Q: Which surface of the target does this nanobody cover?

A: It covers an exposed strand of the SEP domain of human NSFL1 cofactor p47, along with nearby helix and loop residues. CDR3 pairs with the strand backbone to backbone, while CDR1 and CDR2 meet a helix end and the loop after it.

Q: Here is the target sequence: DVHVVLKLWKSGFSLDNGELRSYQDPSNAQFLESIRRGEVPAELRRLAHGGQVNLDMEDHRDEDFV

And here is the starting nanobody: EVQLVESGGGVVQPGGSLRLSCAASGFAISDANLYWYRQAAGIERELIASIRDGEPPSYVDSVKGRFTISRDNSENTMYLQMNSLRAEDTGLYYCTATLRRRLSPKRVRIVQYWGQGTLVTVSS

Structure prediction before any mutation:
Amino acid sequence: DVHVVLKLWKSGFSLDNGELRSYQDPSNAQFLESIRRGEVPAELRRLAHGGQVNLDMEDHRDEDFV
Amino acid sequence: EVQLVESGGGVVQPGGSLRLSCAASGFAISDANLYWYRQAAGIERELIASIRDGEPPSYVDSVKGRFTISRDNSENTMYLQMNSLRAEDTGLYYCTATLRRRLSPKRVRIVQYWGQGTLVTVSS
Repeated sequence: DVHVVLKLWKSGFSLDNGELRSYQDPSNAQFLESIRRGEVPAELRRLAHGGQVNLDMEDHRDEDFV
Repeated sequence: EVQLVESGGGVVQPGGSLRLSCAASGFAISDANLYWYRQAAGIERELIASIRDGEPPSYVDSVKGRFTISRDNSENTMYLQMNSLRAEDTGLYYCTATLRRRLSPKRVRIVQYWGQGTLVTVSS
């Protein structure tokens, strides 16, 4: 199983303790669109190798990336 | 405990039909977004059909007109009717369900559950 925390910031999102991923990058926009549609993005499905994916989204859009 | 159990897979000749079932337990399928994926050997799983709340069923181009996704809420079961099967439809077919739960005004949890898969072999 895979558990990922996705934090939405003013200018992009981060996965777990990763780097800021810009909202303006088309691949990142597609990643977020999958989530908006109620799907787990293919990137995360590949990490899980067919196991369960748990995605916790946290809204930090009023904050700068830290 | 959430479970999804697929059935109905088998061996069929090209042009044939199969109906897959996905029995759900531990949640009501009316509360979830529901999907069928398939996986051919050596290839990543492919989303092929979906039912999202408030939307008509959706399909990838390769199965449109041949496959029909449906659900029966009273039996808590989702179905995939597959017609005009082709060799390239061979693969392991998975049903999935995605449940979305708001934990707080700023936190949402999305969990995707998977069945074990049912094998479909289309061979001449």

How should I read what follows?

A: All structures and outcomes are model predictions, so experiments might show different effects on binding. Numbering is sequential along each chain and follows no antibody scheme.

Q: The first mutant makes the binder changes N33H, Y35H, I110N and Y113V. What happens?

A: Asn33 grazes target Arg37 and Gly38, while Tyr35 hydrogen-bonds to the target's Gly38 backbone and rests on Glu39. Ile110 pairs with and packs against target Leu55, and Tyr113 lies on target Gln52.

The modelled interface deteriorates. His33 and Asn110 add hydrogen bonds, but His35 lacks the tyrosine's bond, Val113 hardly reaches the target, and binder Arg52 loses its salt bridge to target Glu39. A polar residue beside Leu55 may be costly, though no change is isolated.

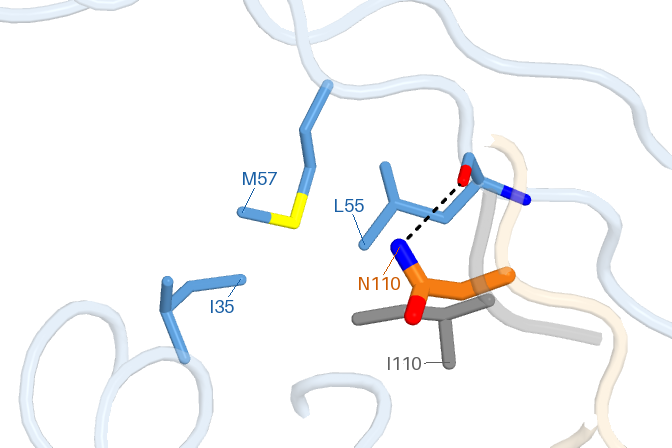
I110N is shown near target Ile35, Leu55 and Met57, with the old side chain gray, the new one orange and target residues blue. Each close-up shows one of several predicted models, with close polar atoms joined by dashes; the description keeps to bonds found in a majority of the models.

Q: What about V108F with V111Y?

A: In the starting design, Val108 makes a backbone hydrogen bond with target Met57, and Val111 sits against target Gln52 and Asn54. With this pair, the modelled interface deteriorates. Phe108 adds packing on Met57, but Tyr111 only skims the strand, suggesting that a ring fits poorly there.

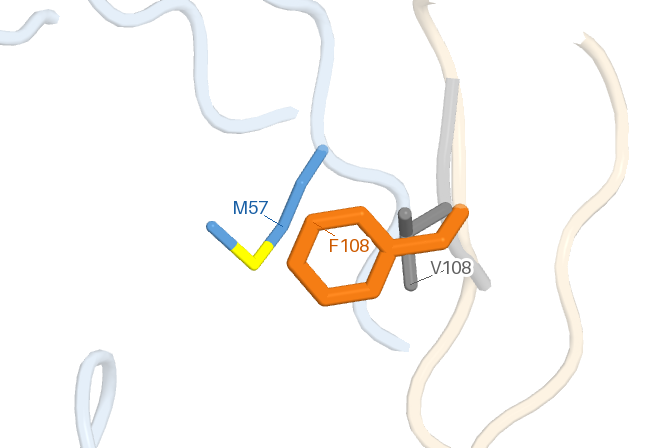
V108F is shown beside target Met57.

Q: And N33D, R107Y, R109K and V111I together?

A: Asn33 is at the fringe of the contact. Along the target strand, Arg107 touches Glu58, Arg109 forms a salt bridge with Asp56, and Val111 covers Gln52 and Asn54.

Again the modelled interface deteriorates. The strand contacts survive and Tyr107 adds a bond to Asp56, but Asp33 has no stable partner, and binder Tyr35 and Tyr37 lose packing. An acid near target Glu39 may be unwelcome.

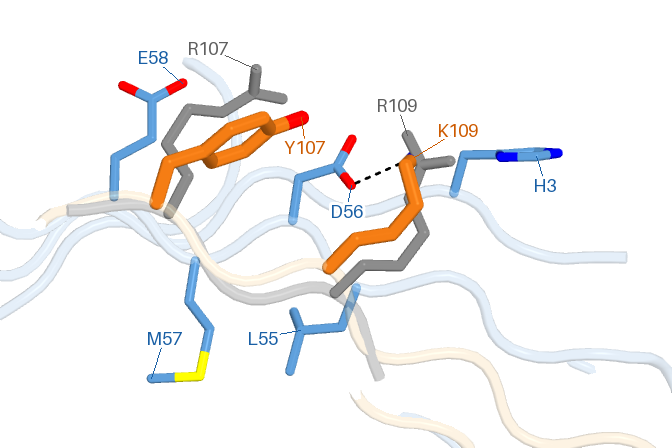
R107Y and R109K appear with target Asp56, Met57 and Glu58.

Q: What does V108G do alone?

A: Val108 holds target Met57 through its backbone. The modelled interface is essentially unchanged, so the start remains the best design so far. Glycine keeps that bond, which probably makes the side chain dispensable.

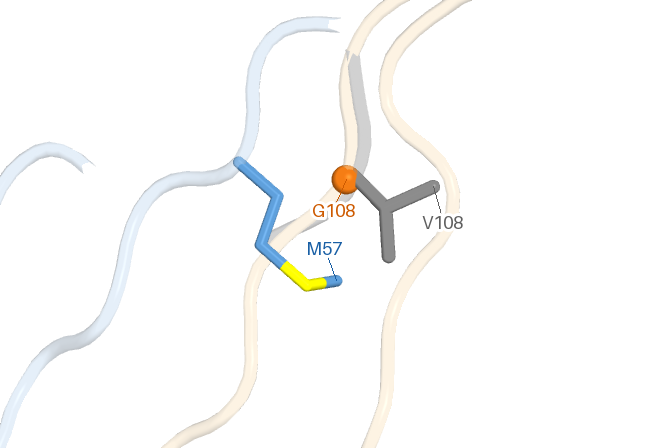
V108G is drawn next to target Met57.

Q: How do I110L and Q112L fare?

A: Ile110 lies against target Leu55, while Gln112 touches target Val40 and pairs with the Val53 backbone. The modelled interface improves greatly, making this the best design so far.

Both backbone pairings persist. Leu110 now reaches target Val40 as well, and Leu112 nestles against target Val40, Arg45 and Val53. The leucines plausibly bury a hydrophobic patch between strand and loop, although their separate shares are unknown.

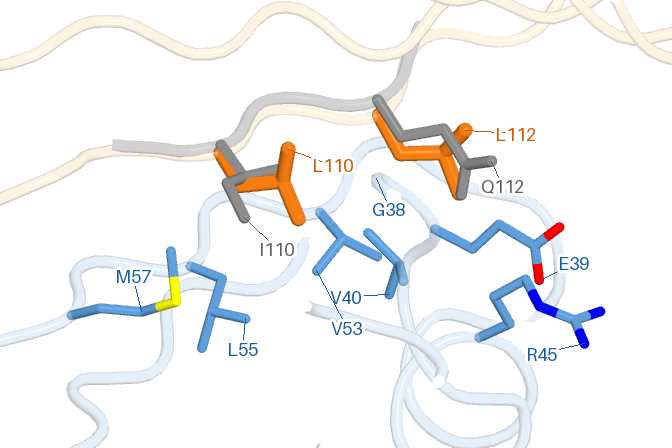
I110L and Q112L are shown among target Val40, Arg45, Val53 and Leu55.

Q: On that background, what comes of N33L and V111K?

A: Asn33 brushes target Arg37 and Gly38, and Val111 contacts target Gln52 and Asn54. This mutant's modelled interface deteriorates. Leu33 meets target Glu39, but Lys111 keeps only Asn54, and binder Leu110 slips off target Val40. Lost packing may outweigh the gain.

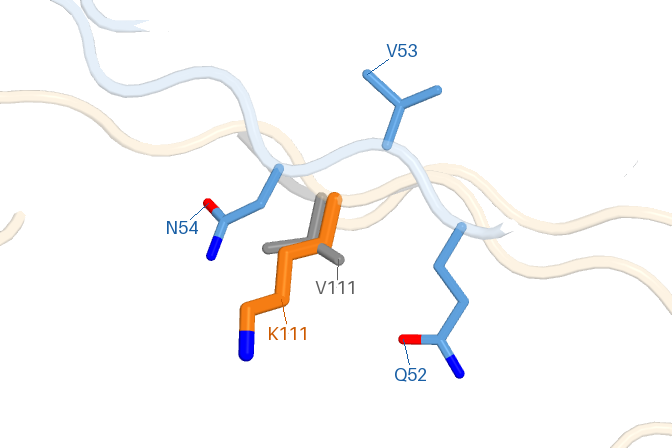
V111K is shown against target Gln52, Val53 and Asn54.

Q: What if R107F, R109H, L110M and L112E are combined?

A: Arg107 has only glancing contacts, Arg109 pairs with target Asp56, and the leucines cover the patch around target Val40. The modelled interface deteriorates.

Phe107 rests on target Glu58, His109 hydrogen-bonds to Asp56, and Met110 spreads widely. Glu112 gains a salt bridge with target Arg45 but stops packing against Val53. That bridge perhaps fails to repay the cost of putting a charge on a greasy surface.

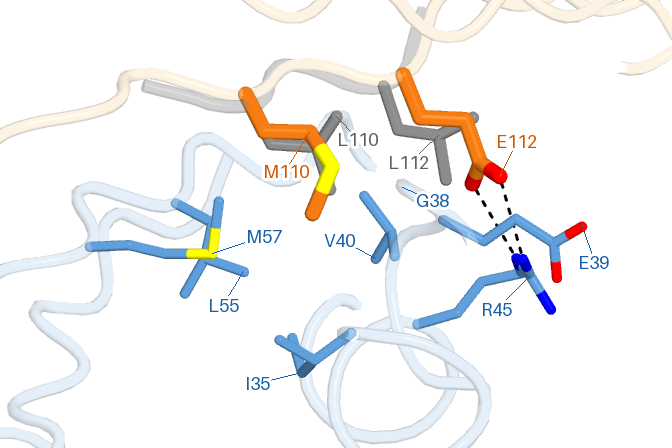
L110M and L112E appear with target Ile35, Val40, Arg45 and Leu55.

Q: And L112I by itself?

A: Leu112 touches target Val40, Arg45 and Val53. The modelled interface deteriorates sharply. Ile112 misses Arg45, and the binder's Leu110, Val111 and Trp114 each lose some packing. Isoleucine is just as large but branches nearer the backbone, so shape appears to matter here beyond hydrophobicity.

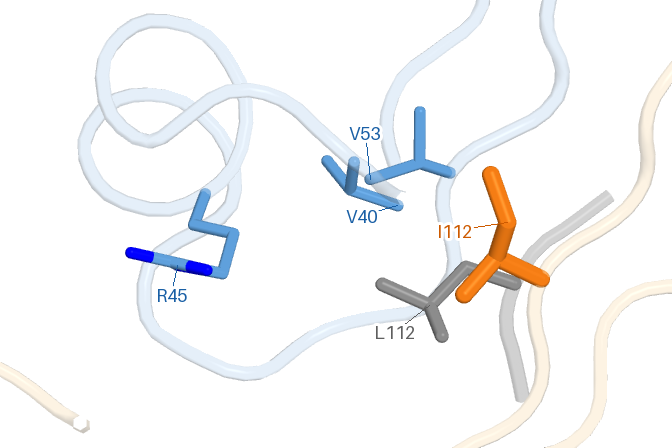
L112I is drawn with target Val40, Arg45 and Val53.

Q: What follows from R100L with V111Y?

A: Arg100 hydrogen-bonds to the backbone of target Ile35, and Val111 spans target Gln52 and Asn54. There is a large deterioration in the modelled interface. Leu100 makes no lasting contact, and Tyr111 retains only Asn54. Either loss could contribute, since leucine's side chain cannot donate a hydrogen bond and tyrosine again seems a poor fit.

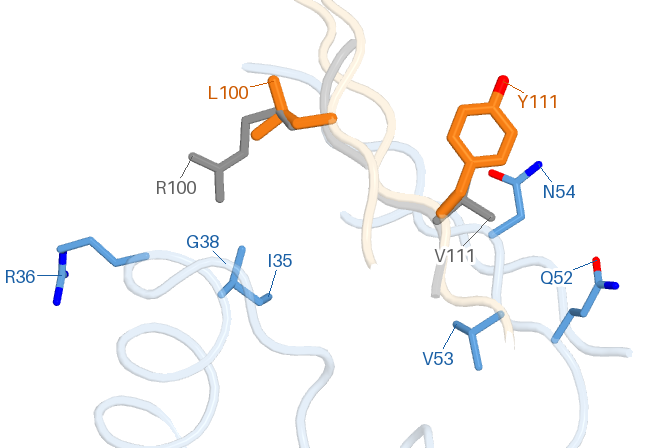
V111Y and R100L are shown with target Ile35, Gln52 and Asn54.

Q: How about R52A, R107Y, L110I and V111K?

A: Binder Arg52 bonds to the target's Arg37 backbone and forms a salt bridge with Glu39. Arg107 skims the strand, Leu110 touches target Val40 and Leu55, and Val111 touches target Gln52 and Asn54.

The modelled interface deteriorates markedly. Tyr107 gains strand contacts, but Ala52 lets go of the target, Ile110 misses Val40, and Lys111 misses Gln52. These losses may add up.

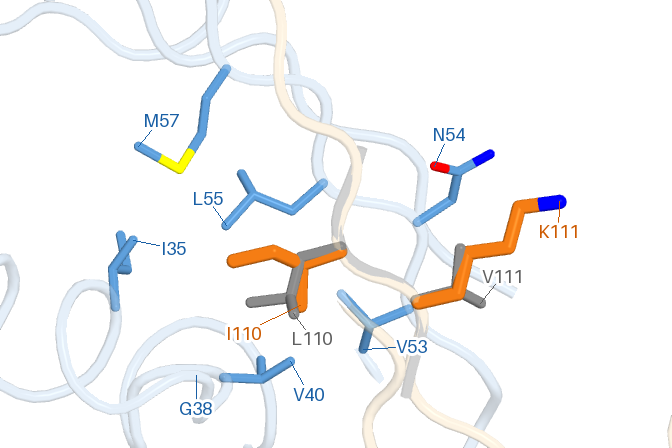
L110I and V111K appear near target Val40, Asn54 and Leu55.

Q: What does Y35H do on its own?

A: Tyr35 bonds to the backbone of target Gly38 and leans on Glu39. Here the modelled interface improves, and His35 joins the leucines in the best design so far. Both His35 and binder Asn33 now hydrogen-bond to Glu39, so the smaller ring may let polar groups gather around that acid. The first mutant also carries this change, which shows how a group's outcome can mislead about one member.

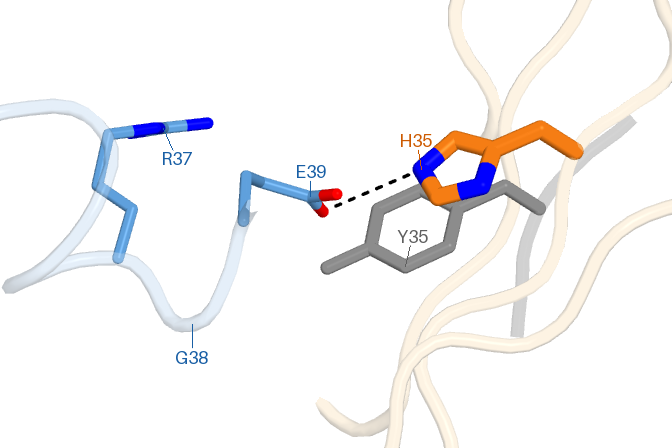
Y35H is shown beside target Arg37, Gly38 and Glu39.

Q: What happens with R107I, R109Y, V111L and Y113G?

A: Arg107 lightly meets the strand, Arg109 pairs with target Asp56, and Val111 and Tyr113 both rest on target Gln52. The modelled interface deteriorates severely.

The binder shifts, so Ile107, Tyr109 and Leu111 pair with target Met57, Leu55 and Val53, formerly the partners of binder positions 108, 110 and 112. The new hydrophobic pattern may encourage CDR3 to slip by one residue.

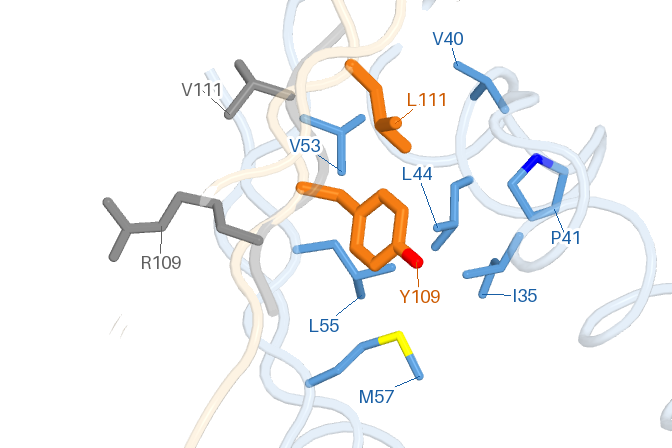
V111L and R109Y are drawn among target Ile35, Val40, Val53 and Leu55.

Q: And the single change V108S?

A: Val108 shares a backbone bond with target Met57. The modelled interface holds about level, and the change is not kept. Serine preserves the bond, as glycine does, again suggesting that the backbone does the work.

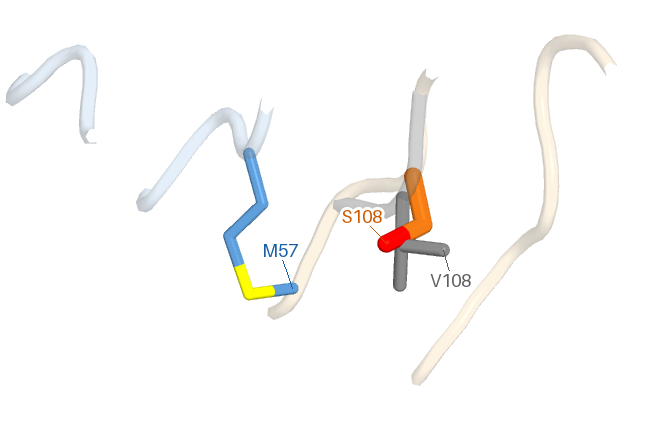
V108S appears beside target Met57.

Q: What is the effect of N33R, R52N, V108M and R109I?

A: Binder Asn33 and Arg52 both engage target Arg37 and Glu39, while Val108 and Arg109 pair with target Met57 and Asp56. On balance the modelled interface is no different, so the best design so far stands.

Asn52 nearly loses contact, but Arg33 takes over the Glu39 salt bridge. Likewise, Ile109 merely packs against Asp56 while binder Arg107 supplies the charge. Met108 keeps the backbone bond. Nearby arginines can apparently cover for each other.

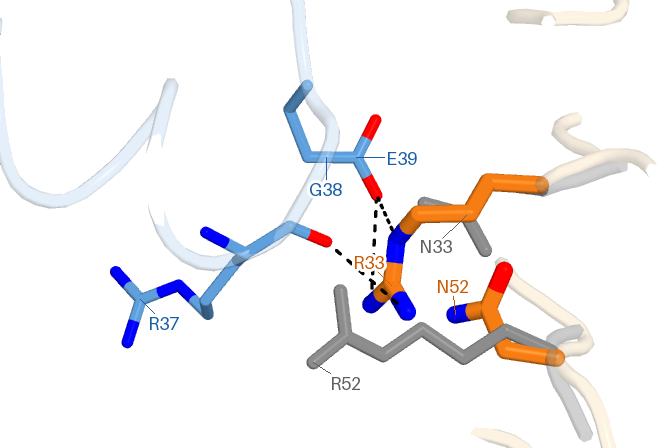
N33R and R52N are shown with target Arg37, Gly38 and Glu39.

Q: How does L110D with L112V turn out?

A: Leu110 now touches target Ile35, Gly38, Glu39, Val40 and Leu55, and Leu112 touches target Val40, Arg45 and Val53. Replacing them makes the modelled interface deteriorate. Asp110 keeps its backbone bond but packs only against target Met57, and Val112 retains just Val40. A charge and a shorter branch probably leave the patch poorly covered.

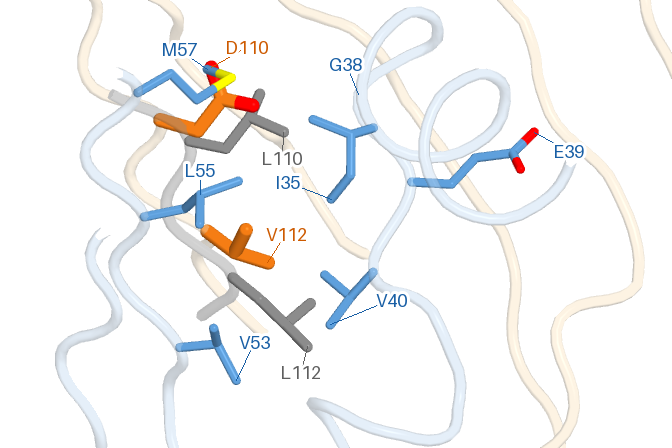
L110D and L112V appear among target Val40, Val53, Leu55 and Met57.

Q: What about P57I, R107Y, V108S and V111T?

A: Binder Pro57 has no persistent target contact, and Arg107 grazes the strand. Val108 pairs with target Met57, and Val111 lies on target Gln52 and Asn54. The modelled interface improves, and all four changes are kept.

Tyr107 settles on target Glu58, and Ser108 keeps the backbone bond. Thr111 holds Gln52 while hydrogen-bonding to Asn54, so a valine-like shape with a hydroxyl may suit this polar spot. No single change can claim the credit, and contacts reveal no role for Ile57.

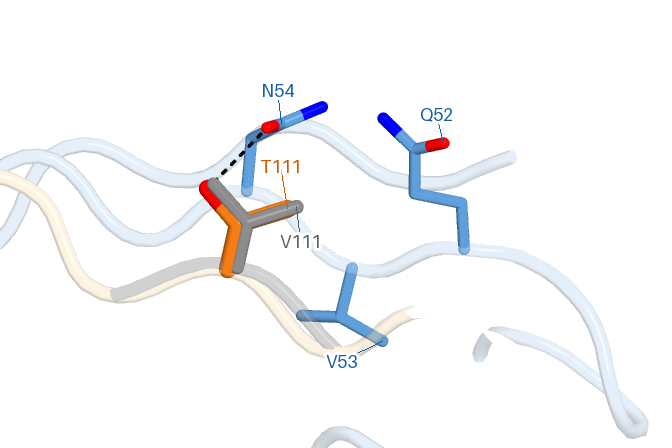
V111T is drawn against target Gln52, Val53 and Asn54.

Q: Which design is best overall?

A: It is that mutant, carrying Y35H, P57I, R107Y, V108S, I110L, V111T and Q112L, with a modelled interface greatly improved over the start. Its sequence is: EVQLVESGGGVVQPGGSLRLSCAASGFAISDANLHWYRQAAGIERELIASIRDGEPISYVDSVKGRFTISRDNSENTMYLQMNSLRAEDTGLYYCTATLRRRLSPKYSRLTLYWGQGTLVTVSS

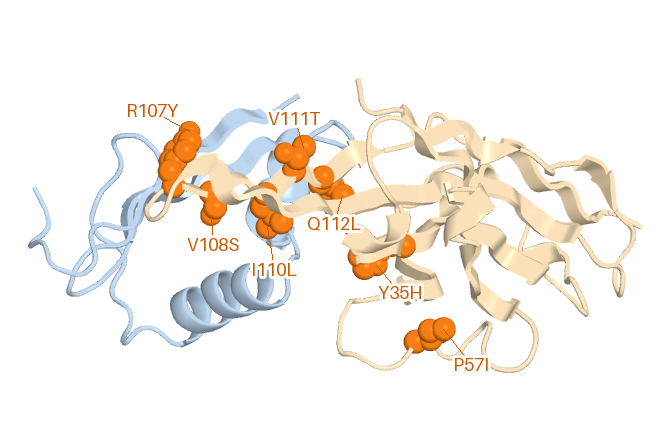
The whole final complex shows the target in pale blue, the binder in pale orange and side chains that differ from the start as orange spheres.

Q: So what does this target want from a binder?

A: The predictions favor a CDR3 strand whose positions 106, 108, 110 and 112 pair with the backbone of target Asp59, Met57, Leu55 and Val53. Leucines at 110 and 112 cover the patch around target Val40, with the clearest evidence for 112. Position 108 tolerates small side chains, and 111 seems to suit compact valine or threonine. The predictions also favor histidine at binder position 35, and the best designs keep positive partners for target Glu39 and Asp56.

They disfavor isoleucine at 112. With less certainty, because those changes come in groups, they argue against polar or charged residues at 110 and 112, tyrosine or lysine at 111, removing binder Arg52 or Arg100 without a substitute, and hydrophobic patterns that shift the strand pairing.